# Mutating a minibinder against a DUF1425 domain-containing protein

The surface our binder covers is a stretch of beta strands and adjoining loops, with hydrophobic side chains flanked by charged ones. It belongs to a DUF1425 domain-containing protein from Betaproteobacteria.

Here is the target: MKKYLSILLTTLALAACSSTPSMKDMTVRMGDTDSIQIIDMRSLMRNGVLTAQVTIQNDSKSNLVSYRFKWIGKNGMTVTDEEPWKPVTVGKGQSTVIMGIAPTPDATDFRFELNQYK

And here is the starting binder, a helical protein of 76 residues: MSLKEELERLYTMDPKEAAYEAEIIANRVLAQGNVDEEEAELVYDHMMRLAEKHPESLQFPPYAELFIEIVQQQNQ

Co-folded model of the target and the binder:
Amino acid sequence: MKKYLSILLTTLALAACSSTPSMKDMTVRMGDTDSIQIIDMRSLMRNGVLTAQVTIQNDSKSNLVSYRFKWIGKNGMTVTDEEPWKPVTVGKGQSTVIMGIAPTPDATDFRFELNQYK
Amino acid sequence: MSLKEELERLYTMDPKEAAYEAEIIANRVLAQGNVDEEEAELVYDHMMRLAEKHPESLQFPPYAELFIEIVQQQNQ
């Protein structure tokens, strides 16, 4: 009895040490995006669909940033067609929140893709 | 083109295209910093109407909820 309780507590501690994916692991960069900072990434379920929220800061000279989301299902695979690149204007030194809504309830996670070609 | 005119154009698009354009519009309004209450209500109203027109699309109601919540938080 007591031996199994100790083993169970150890197992829970190991599970609790599982890391959340880093923002770097959730971000795909294309072109010259080094001057675009990812400040925060989070998500929540809203009306049965995943809502993603990404805060970026633009330190580049160009105010135009292209972005898109990739929606990921329970098995780690993409569950939607590739989104088109979408524009957002963020002034130099400015930050903004970019929101995205999954088109399917099958999405449980997301990736954020950035593009800024000269 | 005004925000109202941009939102009104969404009704002429298929629902997938309208959702992508709605995201662009919504994120542009959010990028202004403090979201203007009149603009947030306009986005809310149009997202609710698009949800009525396209009940198979899951993306319009969450935008409506988002903008109402933002206005409520800013009024605190």

Every structure and binding effect we discuss is computed, not measured. A script chooses the mutations and applies them to the parent, the best design so far. Residues are the binder's unless I assign them to the target.

1. We begin with Leu30Met/Ala31His, in helix 2. Leu30 rests on target Met99, while Ala31 only grazes target Thr89 and Thr96. For this variant, predicted binding deteriorates. Met30 keeps the same partner, and His31 meets target Thr96 and hydrogen-bonds to the target's Val97 backbone, so the contacts don't explain the loss.

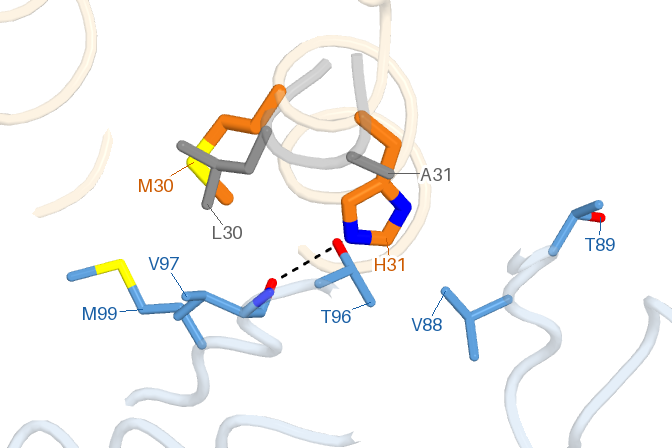
Leu30Met/Ala31His near target Thr96, Val97 and Met99, with old side chains gray, new ones orange and target residues blue. Dashes in these pictures mark polar contacts in a single prediction; the text counts only contacts that most of the models share.

2. Take Asn27Trp/Gln59Ile/Glu65Gln/Glu69Asp. Asn27 and Gln59 hydrogen-bond to the target backbone at Met99 and Ile101, and both glutamates pair with target Arg46. Should the binder carry these mutations, its affinity is expected to fall sharply. No reliable binding arrangement emerges. Lost hydrogen bonds or tryptophan's bulk may contribute, but we cannot separate the effects.

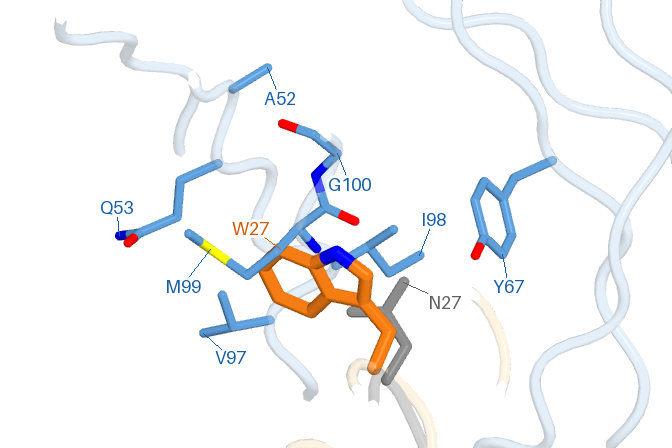
Asn27Trp overlaid on the parent's pose, near target Tyr67, Ile98 and Met99.

3. Consider Lys16Glu/Tyr20Phe/Tyr63Glu/Glu65Tyr. Lys16 and Glu65 form salt bridges with target Asp81 and Arg46, Tyr20 lies against target Glu83, Pro84 and Lys86, and Tyr63 touches target Ile101. This variant loses much of its predicted affinity. Its placement is uncertain, perhaps because it gives up salt bridges and brings charge to a hydrophobic patch.

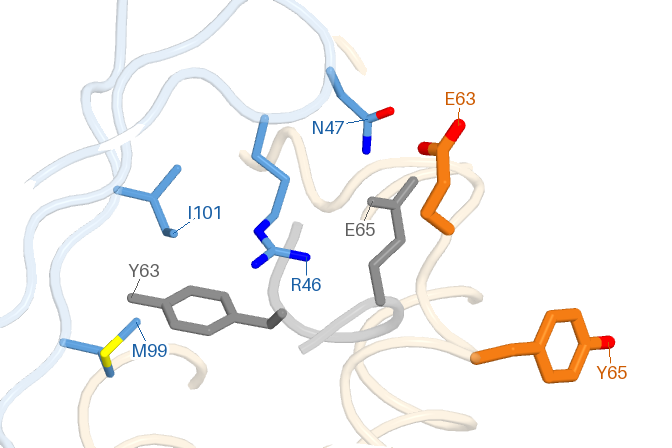
Tyr63Glu/Glu65Tyr overlaid on the parent's pose, near target Arg46 and Ile101.

4. Now Glu23Phe, in helix 2. The glutamate hydrogen-bonds to target Tyr67 and pairs with target Lys86, but sits near the target's like-charged Glu83. With Glu23Phe in place, the target is predicted to be engaged better than by the parent, so we carry it forward. The ring lies against target Lys86 and Ile101. In this background, hydrophobic contact and reduced repulsion may outweigh the lost polar bonds.

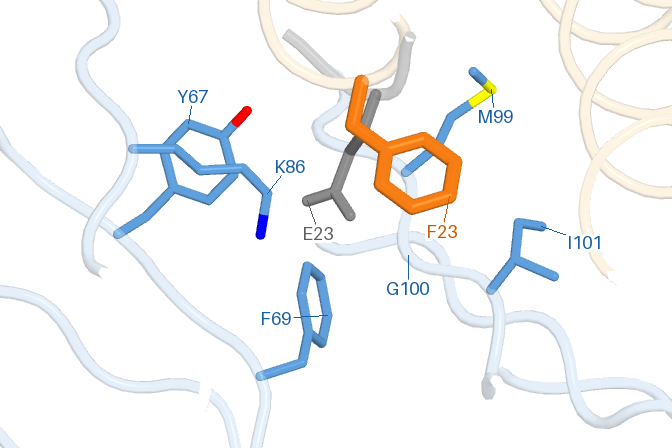
Glu23Phe among target Tyr67, Lys86 and Ile101.

5. In Glu8Asp/Ile24Val, Glu8 of helix 1 has no lasting target contact, while Ile24 touches target Lys86 and Pro87. Swap these in and the modelled binder ends up binding much like the parent, which we keep. Valine reaches the same partners, suggesting that isoleucine's extra carbon is dispensable.

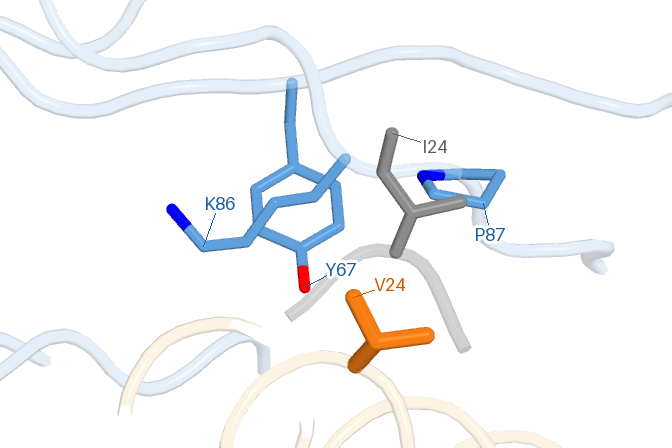
Ile24Val beside target Lys86 and Pro87.

6. Next comes Tyr11Phe/Phe23Glu/Ile24Val/Pro62Ala. Tyr11 has no steady partner; on the target, Phe23 touches Lys86 and Ile101, Ile24 touches Lys86 and Pro87, and Pro62 touches Val49 and Ile101. For this variant, computed binding improves, making it the parent. The binder shifts, Glu23 and Lys16 regain their salt bridges, Val24 keeps its partners, and Ala62 touches target Ile101. No single mutation earns the credit, but glutamate's return suggests that what suits position 23 depends on its surroundings.

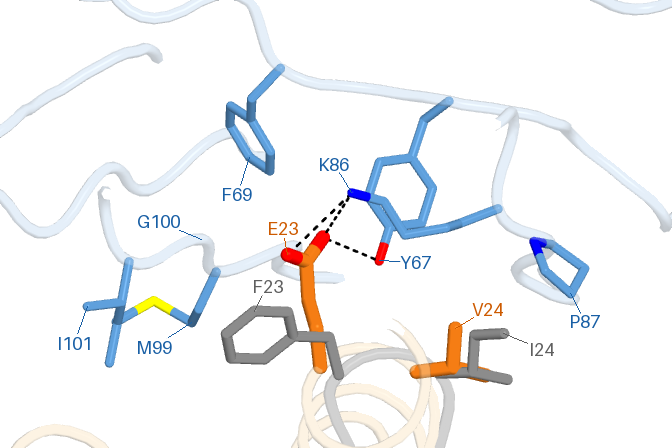
Phe23Glu/Ile24Val among target Tyr67, Phe69, Lys86 and Pro87.

7. Val24Lys/Ala62Gly changes the valine against target Lys86 and Pro87 and the alanine against target Ile101. Should the binder carry both, its affinity is predicted to fall. Lys24 retains those contacts but puts a positive charge near another lysine, while Gly62 scarcely reaches the target and may loosen helix 4. Either could be responsible.

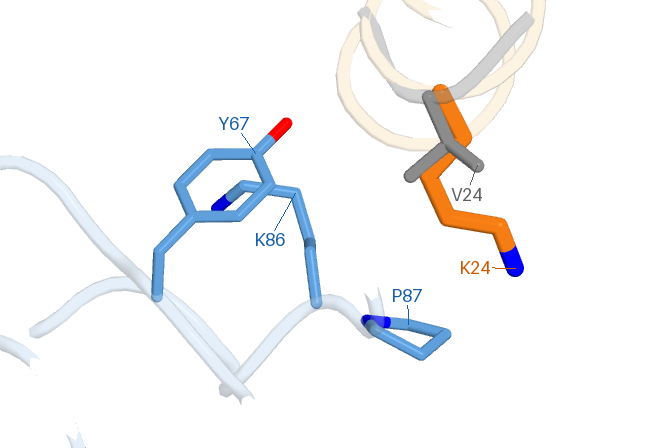
Val24Lys beside target Lys86 and Pro87.

8. Take Glu23Asp/Leu30Ser/Glu65Arg/Glu69Val. Glu23 bonds to target Tyr67 and Lys86, Leu30 covers target Met99, Glu65 hydrogen-bonds to target Asn47, and Glu69 pairs with target Arg46. The variant loses a great deal of computed affinity. It cannot be placed with confidence. One plausible factor is that helix 4 now offers positive charge to the target's arginine.

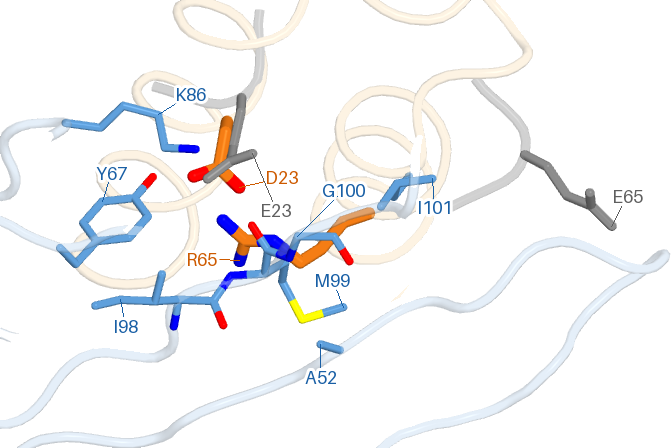
Glu23Asp/Glu65Arg overlaid on the parent's pose, with target Tyr67, Lys86 and Met99.

9. Now Gln59Arg, in helix 4. The glutamine touches target Ile101 and Pro103 and hydrogen-bonds to the former's backbone. With arginine in place, the modelled binder engages the target worse than the parent does. Packing survives, though the hydrogen bond goes. Arginine's length or charge may be awkward on this nonpolar patch.

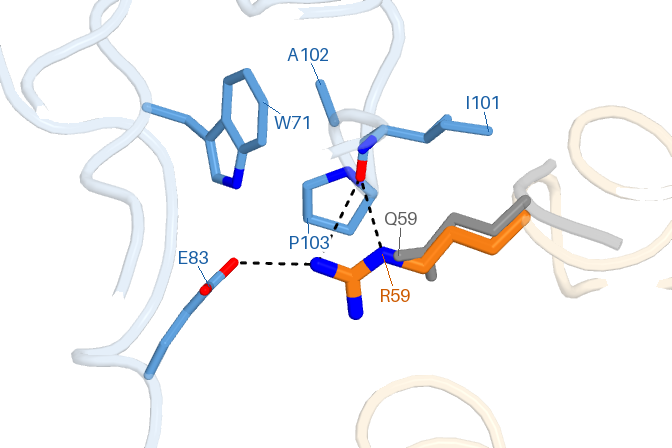
Gln59Arg near target Ile101 and Pro103.

10. Leu58Lys changes a loop residue nestled against target Val49, Thr104 and Pro105. Swap in lysine and we get a weaker predicted binder. Of those contacts, only target Val49 remains, probably because a flexible, charged chain covers this surface less well than a branched hydrophobic one.

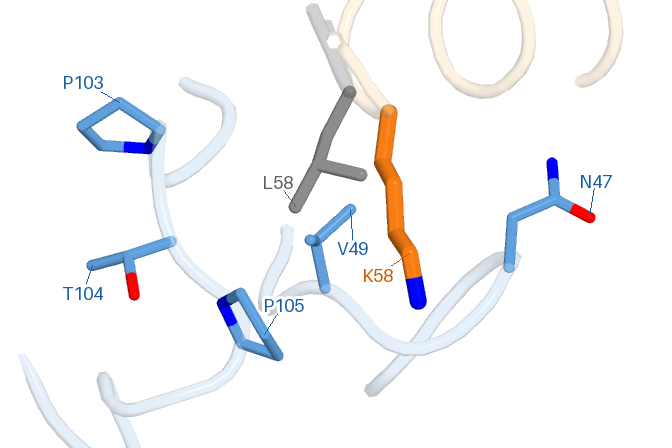
Leu58Lys near target Val49, Thr104 and Pro105.

11. Gln59Asn returns us to the glutamine lying on target Ile101 and Pro103. For this variant, predicted binding persists roughly unchanged, and the parent stays. The shorter amide touches only target Ile101, without the backbone hydrogen bond, while Ala31 gains contact with target Thr96. That lost bond therefore seems dispensable, or at least replaceable.

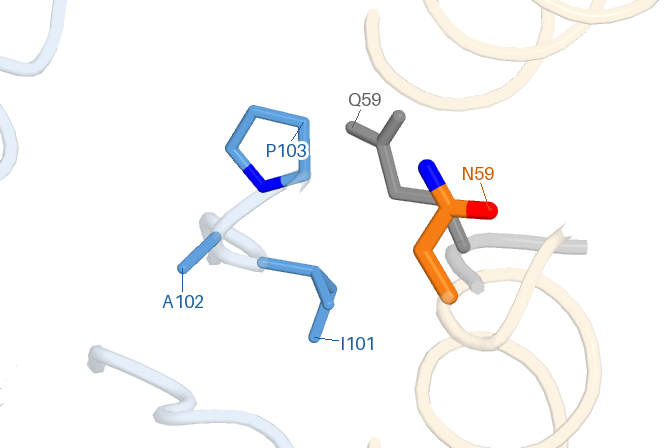
Gln59Asn near target Ile101, Ala102 and Pro103.

12. Consider Lys16Thr/Val24Ile/Leu58Phe/Glu65Lys. The old residues meet, respectively, the target's Asp81, its Lys86 and Pro87, its patch around Val49, and its Asn47. Should the binder carry this set, its expected affinity will fall steeply. The binder shifts: Thr16 loses the salt bridge, Ile24 keeps its partners, Phe58 misses target Thr104, and Lys65 brushes target Arg46. Poorer charge matching and a bulky ring may both contribute.

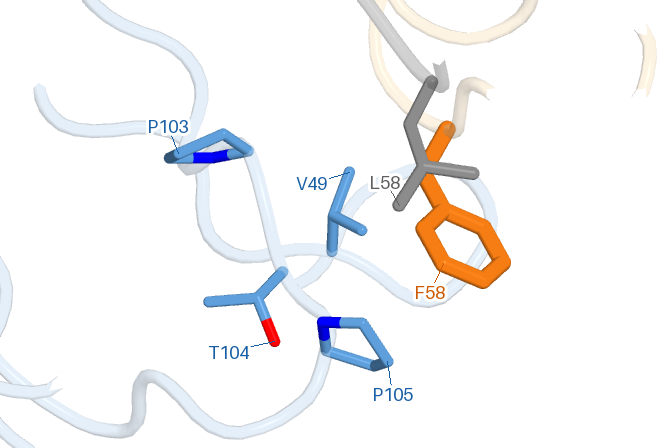
Leu58Phe near target Val49, Thr104 and Pro105.

13. Glu23Tyr replaces the glutamate bonded to target Tyr67 and Lys86. This variant suffers a large loss of predicted affinity. Tyrosine touches target Lys86 and Ile101 and bonds to the latter's backbone, but the binder moves and Lys16 loses its salt bridge. Phenylalanine helped earlier with similar contacts, so these alone don't explain it; the hydroxyl or the changed background may matter.

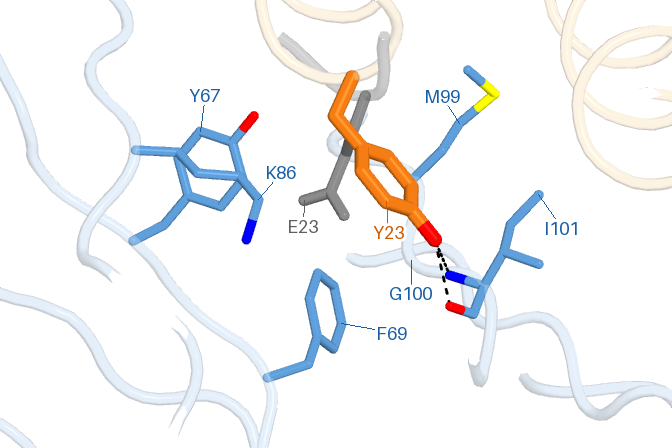
Glu23Tyr among target Tyr67, Lys86 and Ile101.

14. Next is Tyr20Arg/Val24Arg/Glu65Gln/Ile70Leu. Tyr20 and Val24 lie along the target between Glu83 and Pro87, Glu65 bonds to target Asn47, and Ile70 has no steady partner. With these mutations in place, predicted engagement is far worse than the parent's. In the shifted complex, Gln65 meets target Arg46 and Leu70 meets target Val97 and Met99, but neither new arginine holds a contact. Repulsion from target Lys86 may be involved.

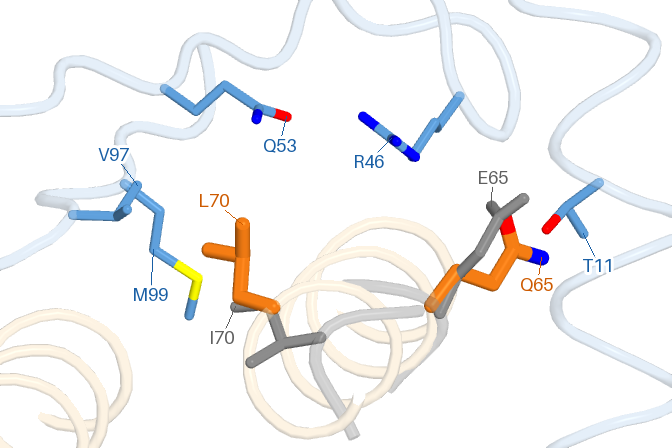
Glu65Gln/Ile70Leu near target Arg46, Val97 and Met99, with the parent overlaid on the new pose.

15. In Gln32Glu/Leu58Ile, Gln32 makes no lasting contact, while Leu58 rests on target Val49, Thr104 and Pro105. Swap these in and we end up with a stronger predicted binder, which becomes the parent. Ile58 keeps those partners and adds target Pro103, and Glu32 remains unengaged. Isoleucine's branching may fit better, though neither mutation is tested alone.

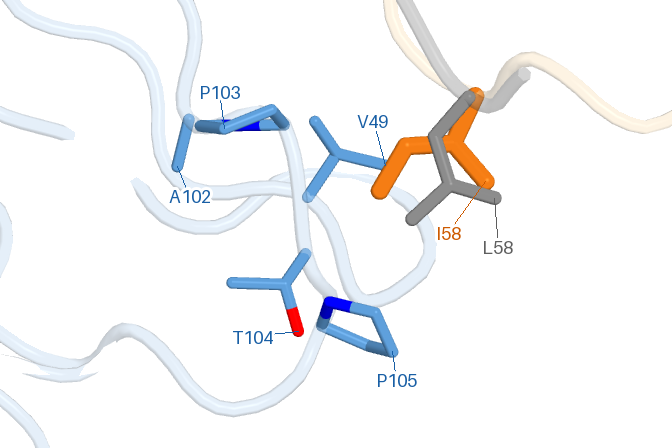
Leu58Ile among target Val49, Pro103, Thr104 and Pro105.

16. Tyr63His changes the helix 4 ring lying on target Met99 and Ile101. For this variant, computed binding stays about level, and we keep the parent. Histidine touches both residues, suggesting that a smaller ring suffices.

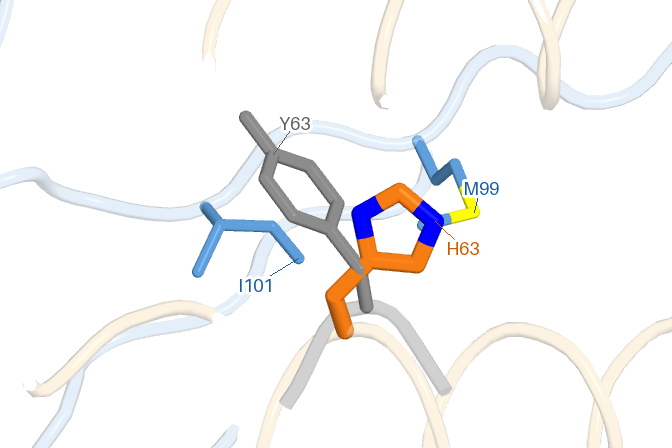
Tyr63His beside target Met99 and Ile101.

The best overall is design 15, predicted to bind far better than the start. It carries Tyr11Phe/Ile24Val/Gln32Glu/Leu58Ile/Pro62Ala.

Here is its sequence: MSLKEELERLFTMDPKEAAYEAEVIANRVLAEGNVDEEEAELVYDHMMRLAEKHPESIQFPAYAELFIEIVQQQNQ

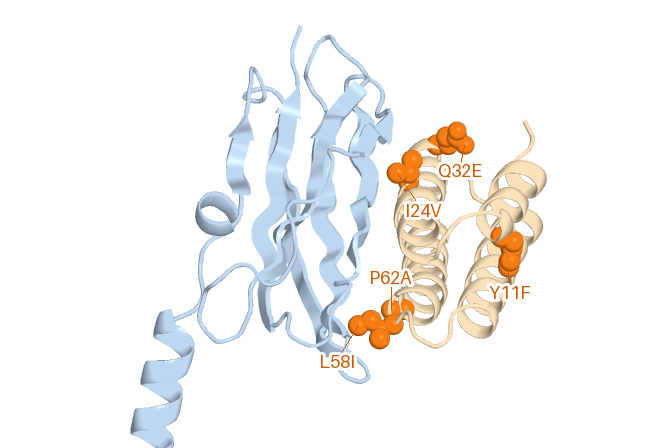
The final complex, with the target pale blue, the binder pale orange and side chains that differ from the start as orange spheres.

So what does this target want? The predictions favor hydrophobic cover for its Val97, Met99 and Ile101, supplied by Ala62, Tyr63, Leu66, Phe67 and Ile70, with histidine tolerated at 63. They favor a branched hydrophobic residue at 58 and a neutral amide at 59. Along helix 2, the favored design sets an aromatic ring at 20 and a small aliphatic residue at 24 beside target Lys86, while Asn27 and Ala31 hydrogen-bond to the target's strand.

Around that core, the predictions favor acids facing the target's bases: Glu69 with target Arg46 and, in the final background, Glu23 with target Lys86. They disfavor lysine at 58, arginine at 59 and tyrosine at 23. Less certainly, because those mutations come in groups, they also argue against positive charge at 20, 24 or 65 and against removing several polar contacts at once.